# Fitting a nanobody to a bacterial four-helix bundle

A lysine stands where a short loop runs into a helix on the target, a bacterial four helix bundle protein. Around it lie a threonine, an alanine, several acidic side chains and a hydrophobic patch. The binder modelled against this site was a nanobody.

Target sequence: MSGNSVKDYKDLIVWQRGIVLVKRIYQLTQNFPAEEKFGLISQMRRAAVSIPSNIAEGQARHTTQQFIQFLSIAEGSIAELDTQLIVAVELGYCTKAESNDSFVLITELRKMLSTLRKKLSH

Starting nanobody: QVQLQESGGGLVQAGGSLRLSCTTSGFNFSSLHLSWFRQAPGEEREFVGRIEPNGRPTRYADSVKGRFTISRDNAKNTFYLQMNSLKTEDTAVYYCAADKKSKWDTYWGQGTQVTVSS

Predicted starting complex, target first:
């Protein structure tokens, strides 16, 4: 563990964009029906937080292979969140207009993580 | 093809009121989900509120609850945002947006500037 690993991952653009997505998901889900508090709301917020959390944990580890593994976990959380957001729109909890910025961020993060993970794997 | 045009923006003193309009053309107005958004300089676009096709306002952002009212007039293909008790933090470009859920498309207006002076 490096003495500045927390500071180092905070400099990553992919981590910073992940934090923005977390904020967007919390804002979006506050308008969902109260009966979803421990359902879709909780699930989406957990998946969203997992993305920058795994990026940070992977970067803070000491090997490239550990970093790759945590980036893969973050990619899985992006796919989970994307699906949950689609479900929210389909159920009428939010509109495409309300969710658009979140979908843009999801697409951006997916591309950034995939590119980074593939680069590190070769 | 849906087209949206906002109007009614301008300069207003804090505590004042403005009514924004969003006129639509192209498709069946009564089937659209209609939303207001706003964007202050240097900030990301913020949801303001949404009205359902049946005419009832369903959701407002916490920052505007009790001060802003959304309504629609299907006969005029027009969607309204009544803004009361305006604050300087309400200064932004206001956009209307229309969704047709089955196509997963969002149509945006060009925006209208609202400036609230102290």
């Amino acid at each position: 563990m490096s003495g500045n690993s927390v500071k180092d991952y905070k400099d990553l653009i992919v981590w910073q964009r992940g934090i923005v997505l977390v904020k967007r998901i919390y804002q979006l889900t506050q308008n969902f029906p109260a009966e979803e508090k421990f359902g879709l709301i909780s699930q989406m917020r957990r998946a969203a937080v997992s993305i920058p959390s795994n990026i940070a944990e992977g970067q803070a580890r000491h090997t490239t292979q550990q970093f790759i593994q945590f980036l893969s976990i973050a990619e899985g959380s992006i796919a989970e969140l994307d699906t949950q957001l689609i479900v929210a729109v389909e159920l009428g909890y939010c509109t495409k207009a309300e969710s658009n910025d979140s979908f843009v961020l999801i697409t951006e993060l997916r591309k950034m993580l995939s590119t980074l993970r593939k680069k590190l794997s070769h | 093809q849906v087209q949206l045009q906002e109007s009614g923006g301008g300069l207003v003193q804090a505590g004042g009121s403005l009514r924004l309009s969003c006129t639509t053309s192209g498709f069946n107005f009564s089937s659209l989900h209609l939303s207001w958004f706003r964007q202050a300089p240097g900030e990301e676009r913020e949801f303001v509120g949404r009205i359902e096709p049946n005419g009832r306002p369903t959701r407002y952002a916490d920052s505007v609850k009790g001060r802003f009212t959304i309504s629609r007039d299907n006969a005029k293909n027009t969607f309204y945002l009544q803004m009361n008790s305006l604050k300087t933090e309400d200064t932004a470009v206001y956009y209307c947006a229309a969704d047709k859920k089955s196509k997963w498309d969002t149509y945006w207006g060009q925006g209208t500037q609202v400036t609230v002076s102290s």

All structures and outcomes here were computed, and none was measured in an assay. Residues are numbered sequentially along each chain, not by an antibody scheme.

In the starting model, W104 of the binder's CDR3 lay against target I86, V89, E90, K96 and F103. Binder H33, F37, F47, R50, D99 and T106 gathered around target T95, A97 and E98, while binder E44 paired with target R24. Each mutant was built from, and compared with, the best design so far, called the template.

## Mutant 1: S35→Y, R50→S

Binder S35 in CDR1 grazed target T95. R50 in CDR2 rested on target T95, formed a salt bridge with E98 and hydrogen-bonded to the Y93 backbone. The mutant's predicted affinity decreased.

No reliable binding arrangement emerged. Serine could not supply arginine's charge or reach, although the bulkier tyrosine may also have contributed.

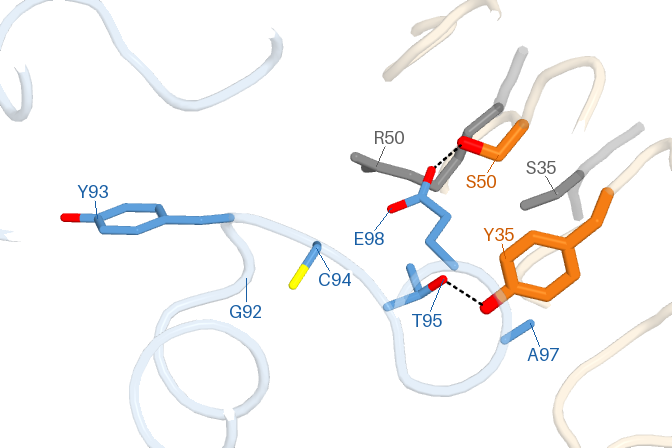
R50→S and S35→Y near target Y93, T95 and E98, with old side chains in gray, new ones in orange and target residues in blue. In every panel, a dashed line is a polar contact in that particular model; the text follows the consensus of the predictions, so the two can differ.

## Mutant 2: R50→K, D99→N, W104→F

Binder R50 paired with target E98, D99 hydrogen-bonded to target T95 and the A97 backbone, and W104 covered the hydrophobic patch. With these substitutions, the nanobody was predicted to bind more loosely than the template.

Its position on the target was uncertain. Each substitution was conservative, which suggested that exact shape or charge mattered at one or more of these positions.

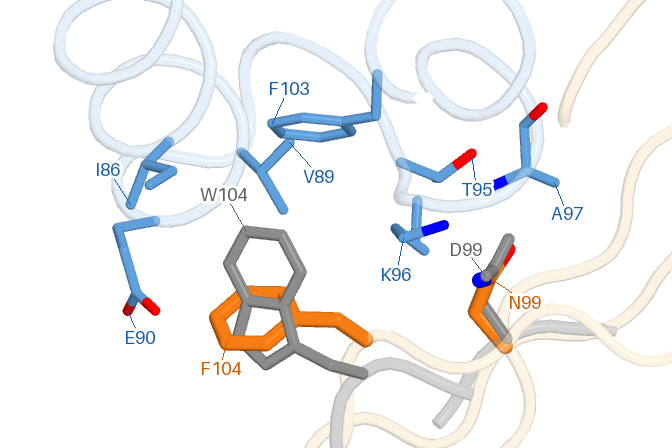
W104→F and D99→N, overlaid on the template's pose, near target I86, V89, T95 and F103.

## Mutant 3: K103→Q, T106→V

In CDR3, K103 had no stable contact, while T106 touched target A97 and hydrogen-bonded to its backbone. The mutant performed better than the template in the predictions and replaced it.

V106 packed against target K96 and A97. The backbones of binder K100, K101 and Q103 hydrogen-bonded to target K96, and binder W108 reached target N100. Binder D99 lost hold of target T95, and R50 lost its bond to target Y93. Valine plausibly suited the alanine methyl group and the lysine's hydrocarbon stem, but neither substitution was tested alone.

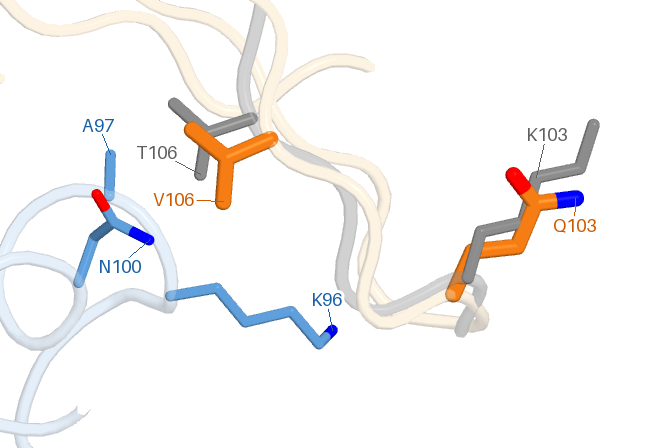
T106→V and K103→Q beside target K96, A97 and N100.

## Mutant 4: E52→N, K101→D, S102→D

E52 in CDR2 made no lasting contact. In CDR3, the K101 backbone bonded to target K96, which S102 only brushed. Predicted affinity was maintained, and the template was kept.

Binder D101 preserved the backbone bond, D102 still brushed target K96, and N52 grazed target T95. The charge reversal was probably tolerated because that bond used the main chain.

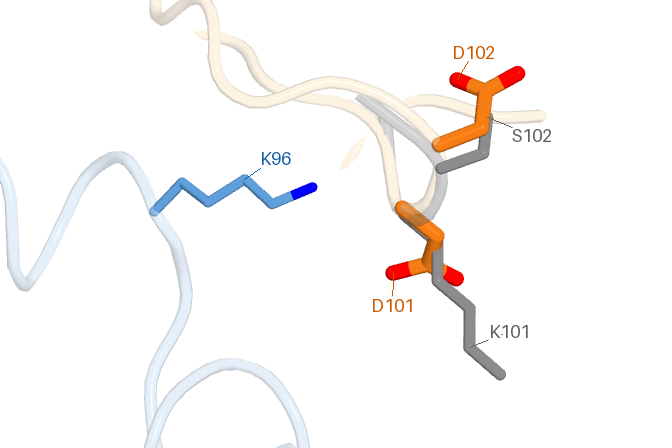
K101→D and S102→D beside target K96.

## Mutant 5: S35→Y, Q103→W, W104→Q

Binder S35 lightly touched target T95 and A97, the Q103 backbone bonded to target K96, and W104 lay on the hydrophobic patch. With these substitutions in place, the target was predicted to be engaged far worse than by the template.

The mutant found no convincing pose. Polar glutamine was probably a poor cover for the patch, and a tryptophan one position earlier apparently could not compensate. Y35 remained another possible cause.

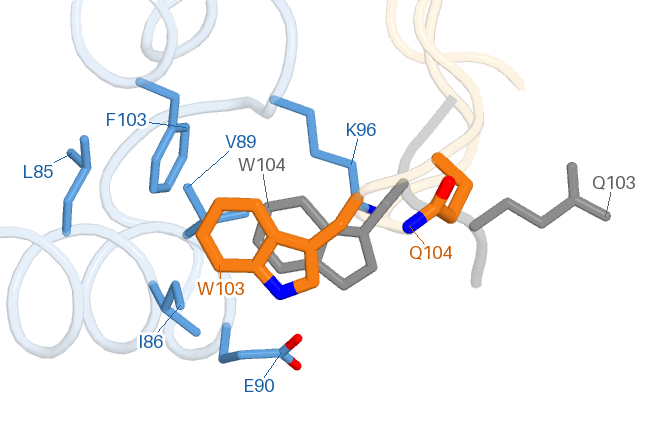
Q103→W and W104→Q, overlaid on the template's pose, near target I86, V89, K96 and F103.

## Mutant 6: P57→D, K101→D, S102→D

P57 in CDR2 had no regular partner, while binder K101 bonded through its backbone to target K96 and S102 grazed it. The mutant was expected to come out ahead if tested, and it became the template.

The substituted positions kept the same contacts, and binder H33 lost its packing on target T95, so contacts did not explain the gain. Added negative charge near target K96 may have helped, but the same CDR3 pair had brought no gain alongside E52→N.

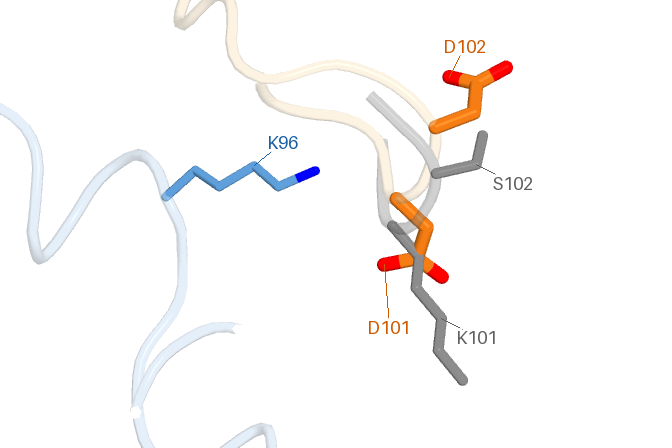
K101→D and S102→D near target K96.

## Mutant 7: E52→R, R59→I, V106→F

Binder E52 grazed target T95, R59 in CDR2 lay against target N31 and bonded to its backbone, and V106 touched target K96, A97 and N100. Predicted affinity decreased sharply.

The complex could not be modelled with confidence. Phenylalanine may have been too large to lie against the helix, and isoleucine could not reproduce arginine's hydrogen bond.

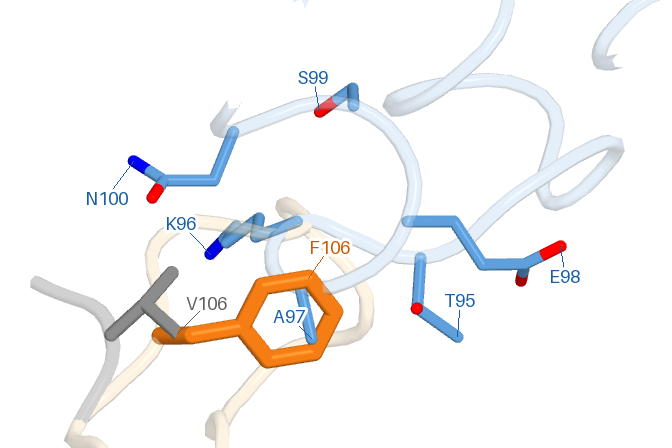
V106→F, overlaid on the template's pose, near target K96, A97 and N100.

## Mutant 8: Q103→Y, W104→Q

The backbone of binder Q103 bonded to target K96, and W104 covered target I86, V89, K96 and F103. This mutant was predicted to bind far more loosely than the template.

No dependable pose was found. It shared W104→Q with mutant 5 but kept S35, which pointed to loss of the indole ring, although both mutants also placed an aromatic residue at binder position 103.

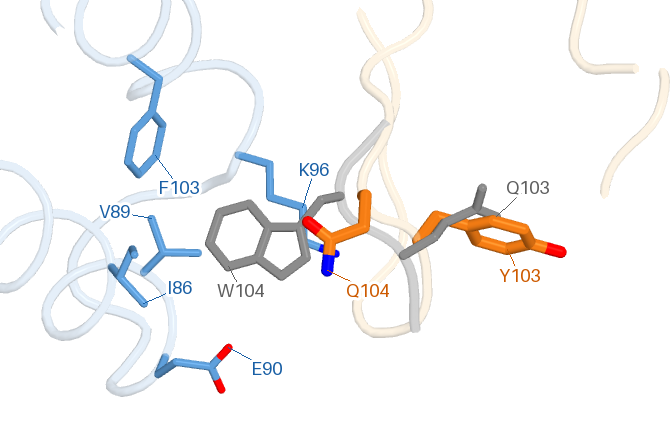
W104→Q and Q103→Y near target I86, V89, K96 and F103.

## Mutant 9: S35→Y, E52→R, K100→I

Binder S35 and E52 both skimmed target T95, S35 also reached A97, and the K100 backbone bonded to target K96. In the predictions, the mutant performed worse than the template.

Y35 packed against target T95 and A97 and hydrogen-bonded to T95, I100 kept the backbone bond, and R52 found no partner. Binder R59 exchanged its bond to target N31 for a salt bridge with E98, while R50 lost packing on target T95, and D99 on target K96. The tyrosine may have gained its contacts by displacing its neighbours.

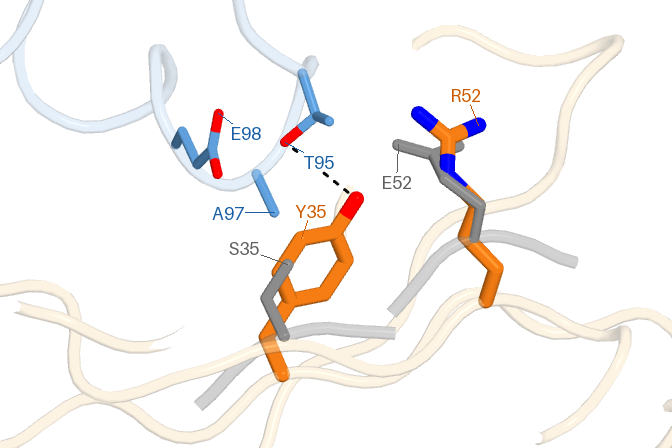
S35→Y and E52→R near target T95, A97 and E98.

## Mutant 10: S35→K, R59→L, K100→Q

Binder S35 lay close to target T95 and A97, R59 held target N31, and the K100 backbone bonded to target K96. Against the template, computed binding was judged far worse.

The model gave no trustworthy contacts. Lysine may have forced a charge into a confined space, while leucine lacked arginine's hydrogen-bond donors.

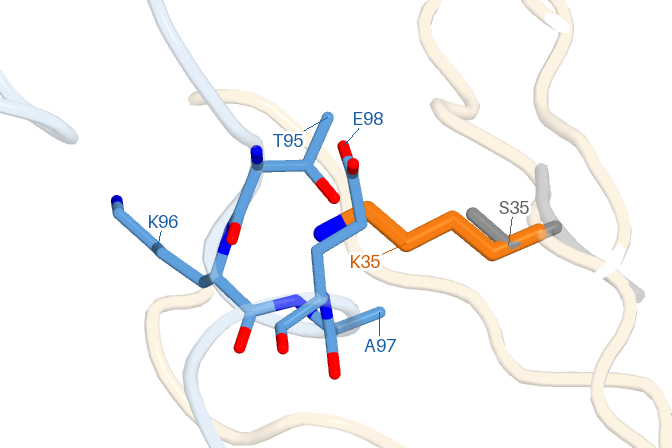
S35→K, overlaid on the template's pose, near target T95 and A97.

## Mutant 11: N28→T, E52→N, Q103→S, D105→E

N28 in CDR1 and D105 in CDR3 had no persistent contacts. Binder E52 grazed target T95, and the Q103 backbone bonded to target K96. With these substitutions, the target was predicted to be engaged better, and the mutant became the template.

S103 kept the backbone bond, while the other new residues made no stable contact. Binder H33 returned to target T95, and R59 bonded to the target Y93 backbone. The benefit was probably indirect and could not be assigned to one substitution.

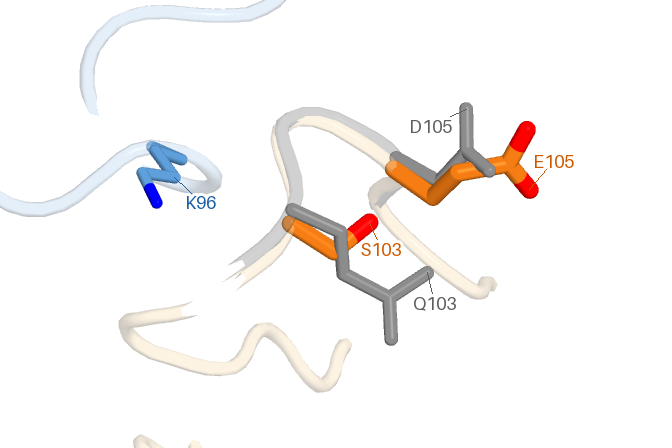
Q103→S and D105→E near target K96.

## Mutant 12: L32→Y, H33→Y, K100→N

In CDR1, L32 had no regular contact and H33 rested on target T95. The binder's K100 backbone bonded to target K96. If tested, the mutant was expected to finish ahead of the template, so it was carried forward.

Y33 stayed on target T95, binder N100 kept the backbone bond, and Y32 found no partner. Binder D99 gained packing on target A97, while V106 lost target N100. A larger ring may have covered T95 better, though its effect was not isolated.

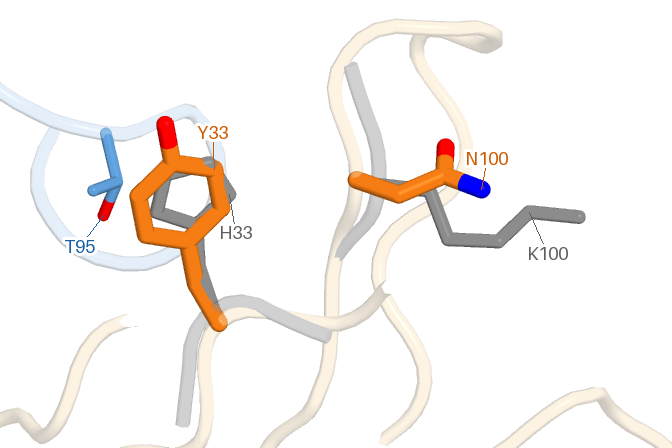
H33→Y and K100→N, shown with target T95.

## Mutant 13: R59→T, V106→E

Binder R59 now touched target N31, bonded to the Y93 backbone and paired with E98, while V106 lay on target K96 and A97. Predicted affinity fell steeply.

No pose was well defined. Threonine was probably too short to replace arginine, and glutamate would have brought charge to a nonpolar contact.

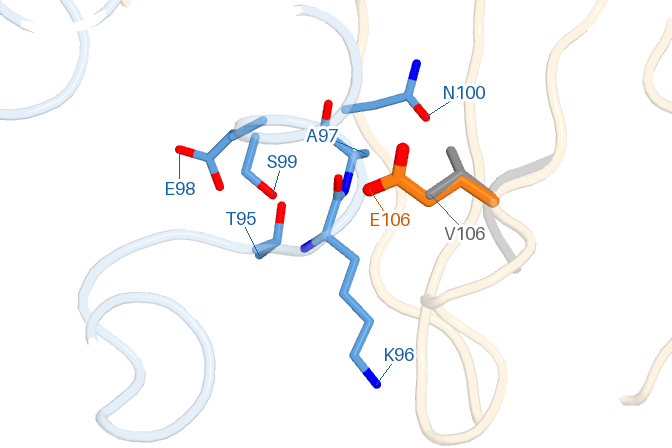
V106→E, overlaid on the template's pose, near target K96, A97 and E98.

## Mutant 14: D99→T, N100→S, S103→V

Binder D99 packed against target K96 and A97 and bonded to the A97 backbone. The backbones of binder N100 and S103 held target K96. The mutant was predicted to bind much more loosely than the template.

T99 only skimmed the target, S100 and V103 lost their bonds, and W104 slipped from target I86. Side chains influence where a backbone lies, so CDR3 had probably changed shape.

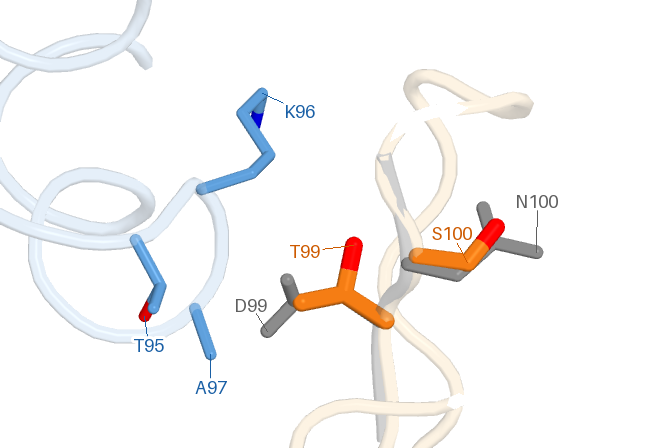
D99→T and N100→S near target T95, K96 and A97.

## Mutant 15: R50→A, D99→E, S103→T

Binder R50 touched target T95 and paired with E98, D99 held target K96 and A97, and the S103 backbone bonded to K96. The mutant's modelled performance was far worse than the template's.

E99 bonded to the target backbone at K96 and A97, and T103 kept its bond. A50 lost the salt bridge, however, while binder Y33 left target T95 and E44 left target R17 and V20. Removing the arginine seemed the likeliest cause.

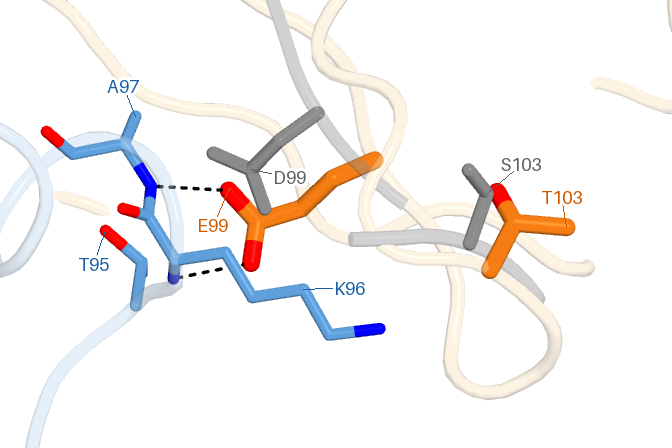
D99→E and S103→T near target T95, K96 and A97.

## Mutant 16: S35→W, R50→Y, V106→E

Binder S35 grazed target A97, R50 engaged target T95 and E98, and V106 lay on target K96 and A97. Predicted binding was judged far worse than the template's.

The nanobody could not be placed reliably. Crowding, a lost salt bridge and a misplaced charge were all plausible causes.

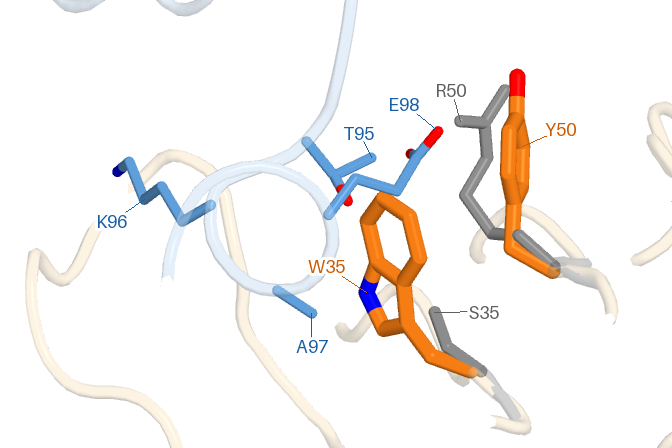
R50→Y and S35→W, overlaid on the template's pose, near target T95, A97 and E98.

## The resulting design

Mutant 12 was the best design, with far better predicted binding than the start and a confidently modelled interface. It carried N28→T, L32→Y, H33→Y, E52→N, P57→D, K100→N, K101→D, S102→D, K103→S, D105→E and T106→V.

Final nanobody: QVQLQESGGGLVQAGGSLRLSCTTSGFTFSSYYLSWFRQAPGEEREFVGRINPNGRDTRYADSVKGRFTISRDNAKNTFYLQMNSLKTEDTAVYYCAADNDDSWEVYWGQGTQVTVSS

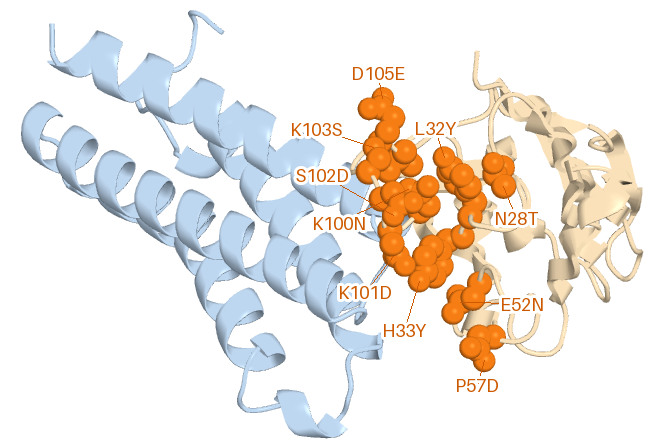
The final complex, with the target in pale blue, the binder in pale orange and side chains that differ from the start as orange spheres.

## What this target wants from a binder

The predictions favored a CDR3 that surrounded target K96. Binder W104 covered the patch of target I86, V89 and F103, a small nonpolar V106 lay on K96 and A97, and D99 bonded to the A97 backbone. Binder positions 100, 101 and 103 held K96 through their backbones and accepted several side chains, ending with small polar or acidic ones.

Outside CDR3, the favored designs kept long, positive R50 and R59 facing target E98, and a ring at position 33 on target T95. The framework, which was never varied, also contributed: F37 and F47 packed on target E98, E44 paired with target R17 and R24, and R45 with target D101.

Every mutant that replaced binder R50, R59, D99 or W104, enlarged S35, or put phenylalanine or glutamate at 106 was predicted to bind worse. These substitutions always came with others, so their individual costs remained uncertain, but they were the ones the predictions suggested avoiding.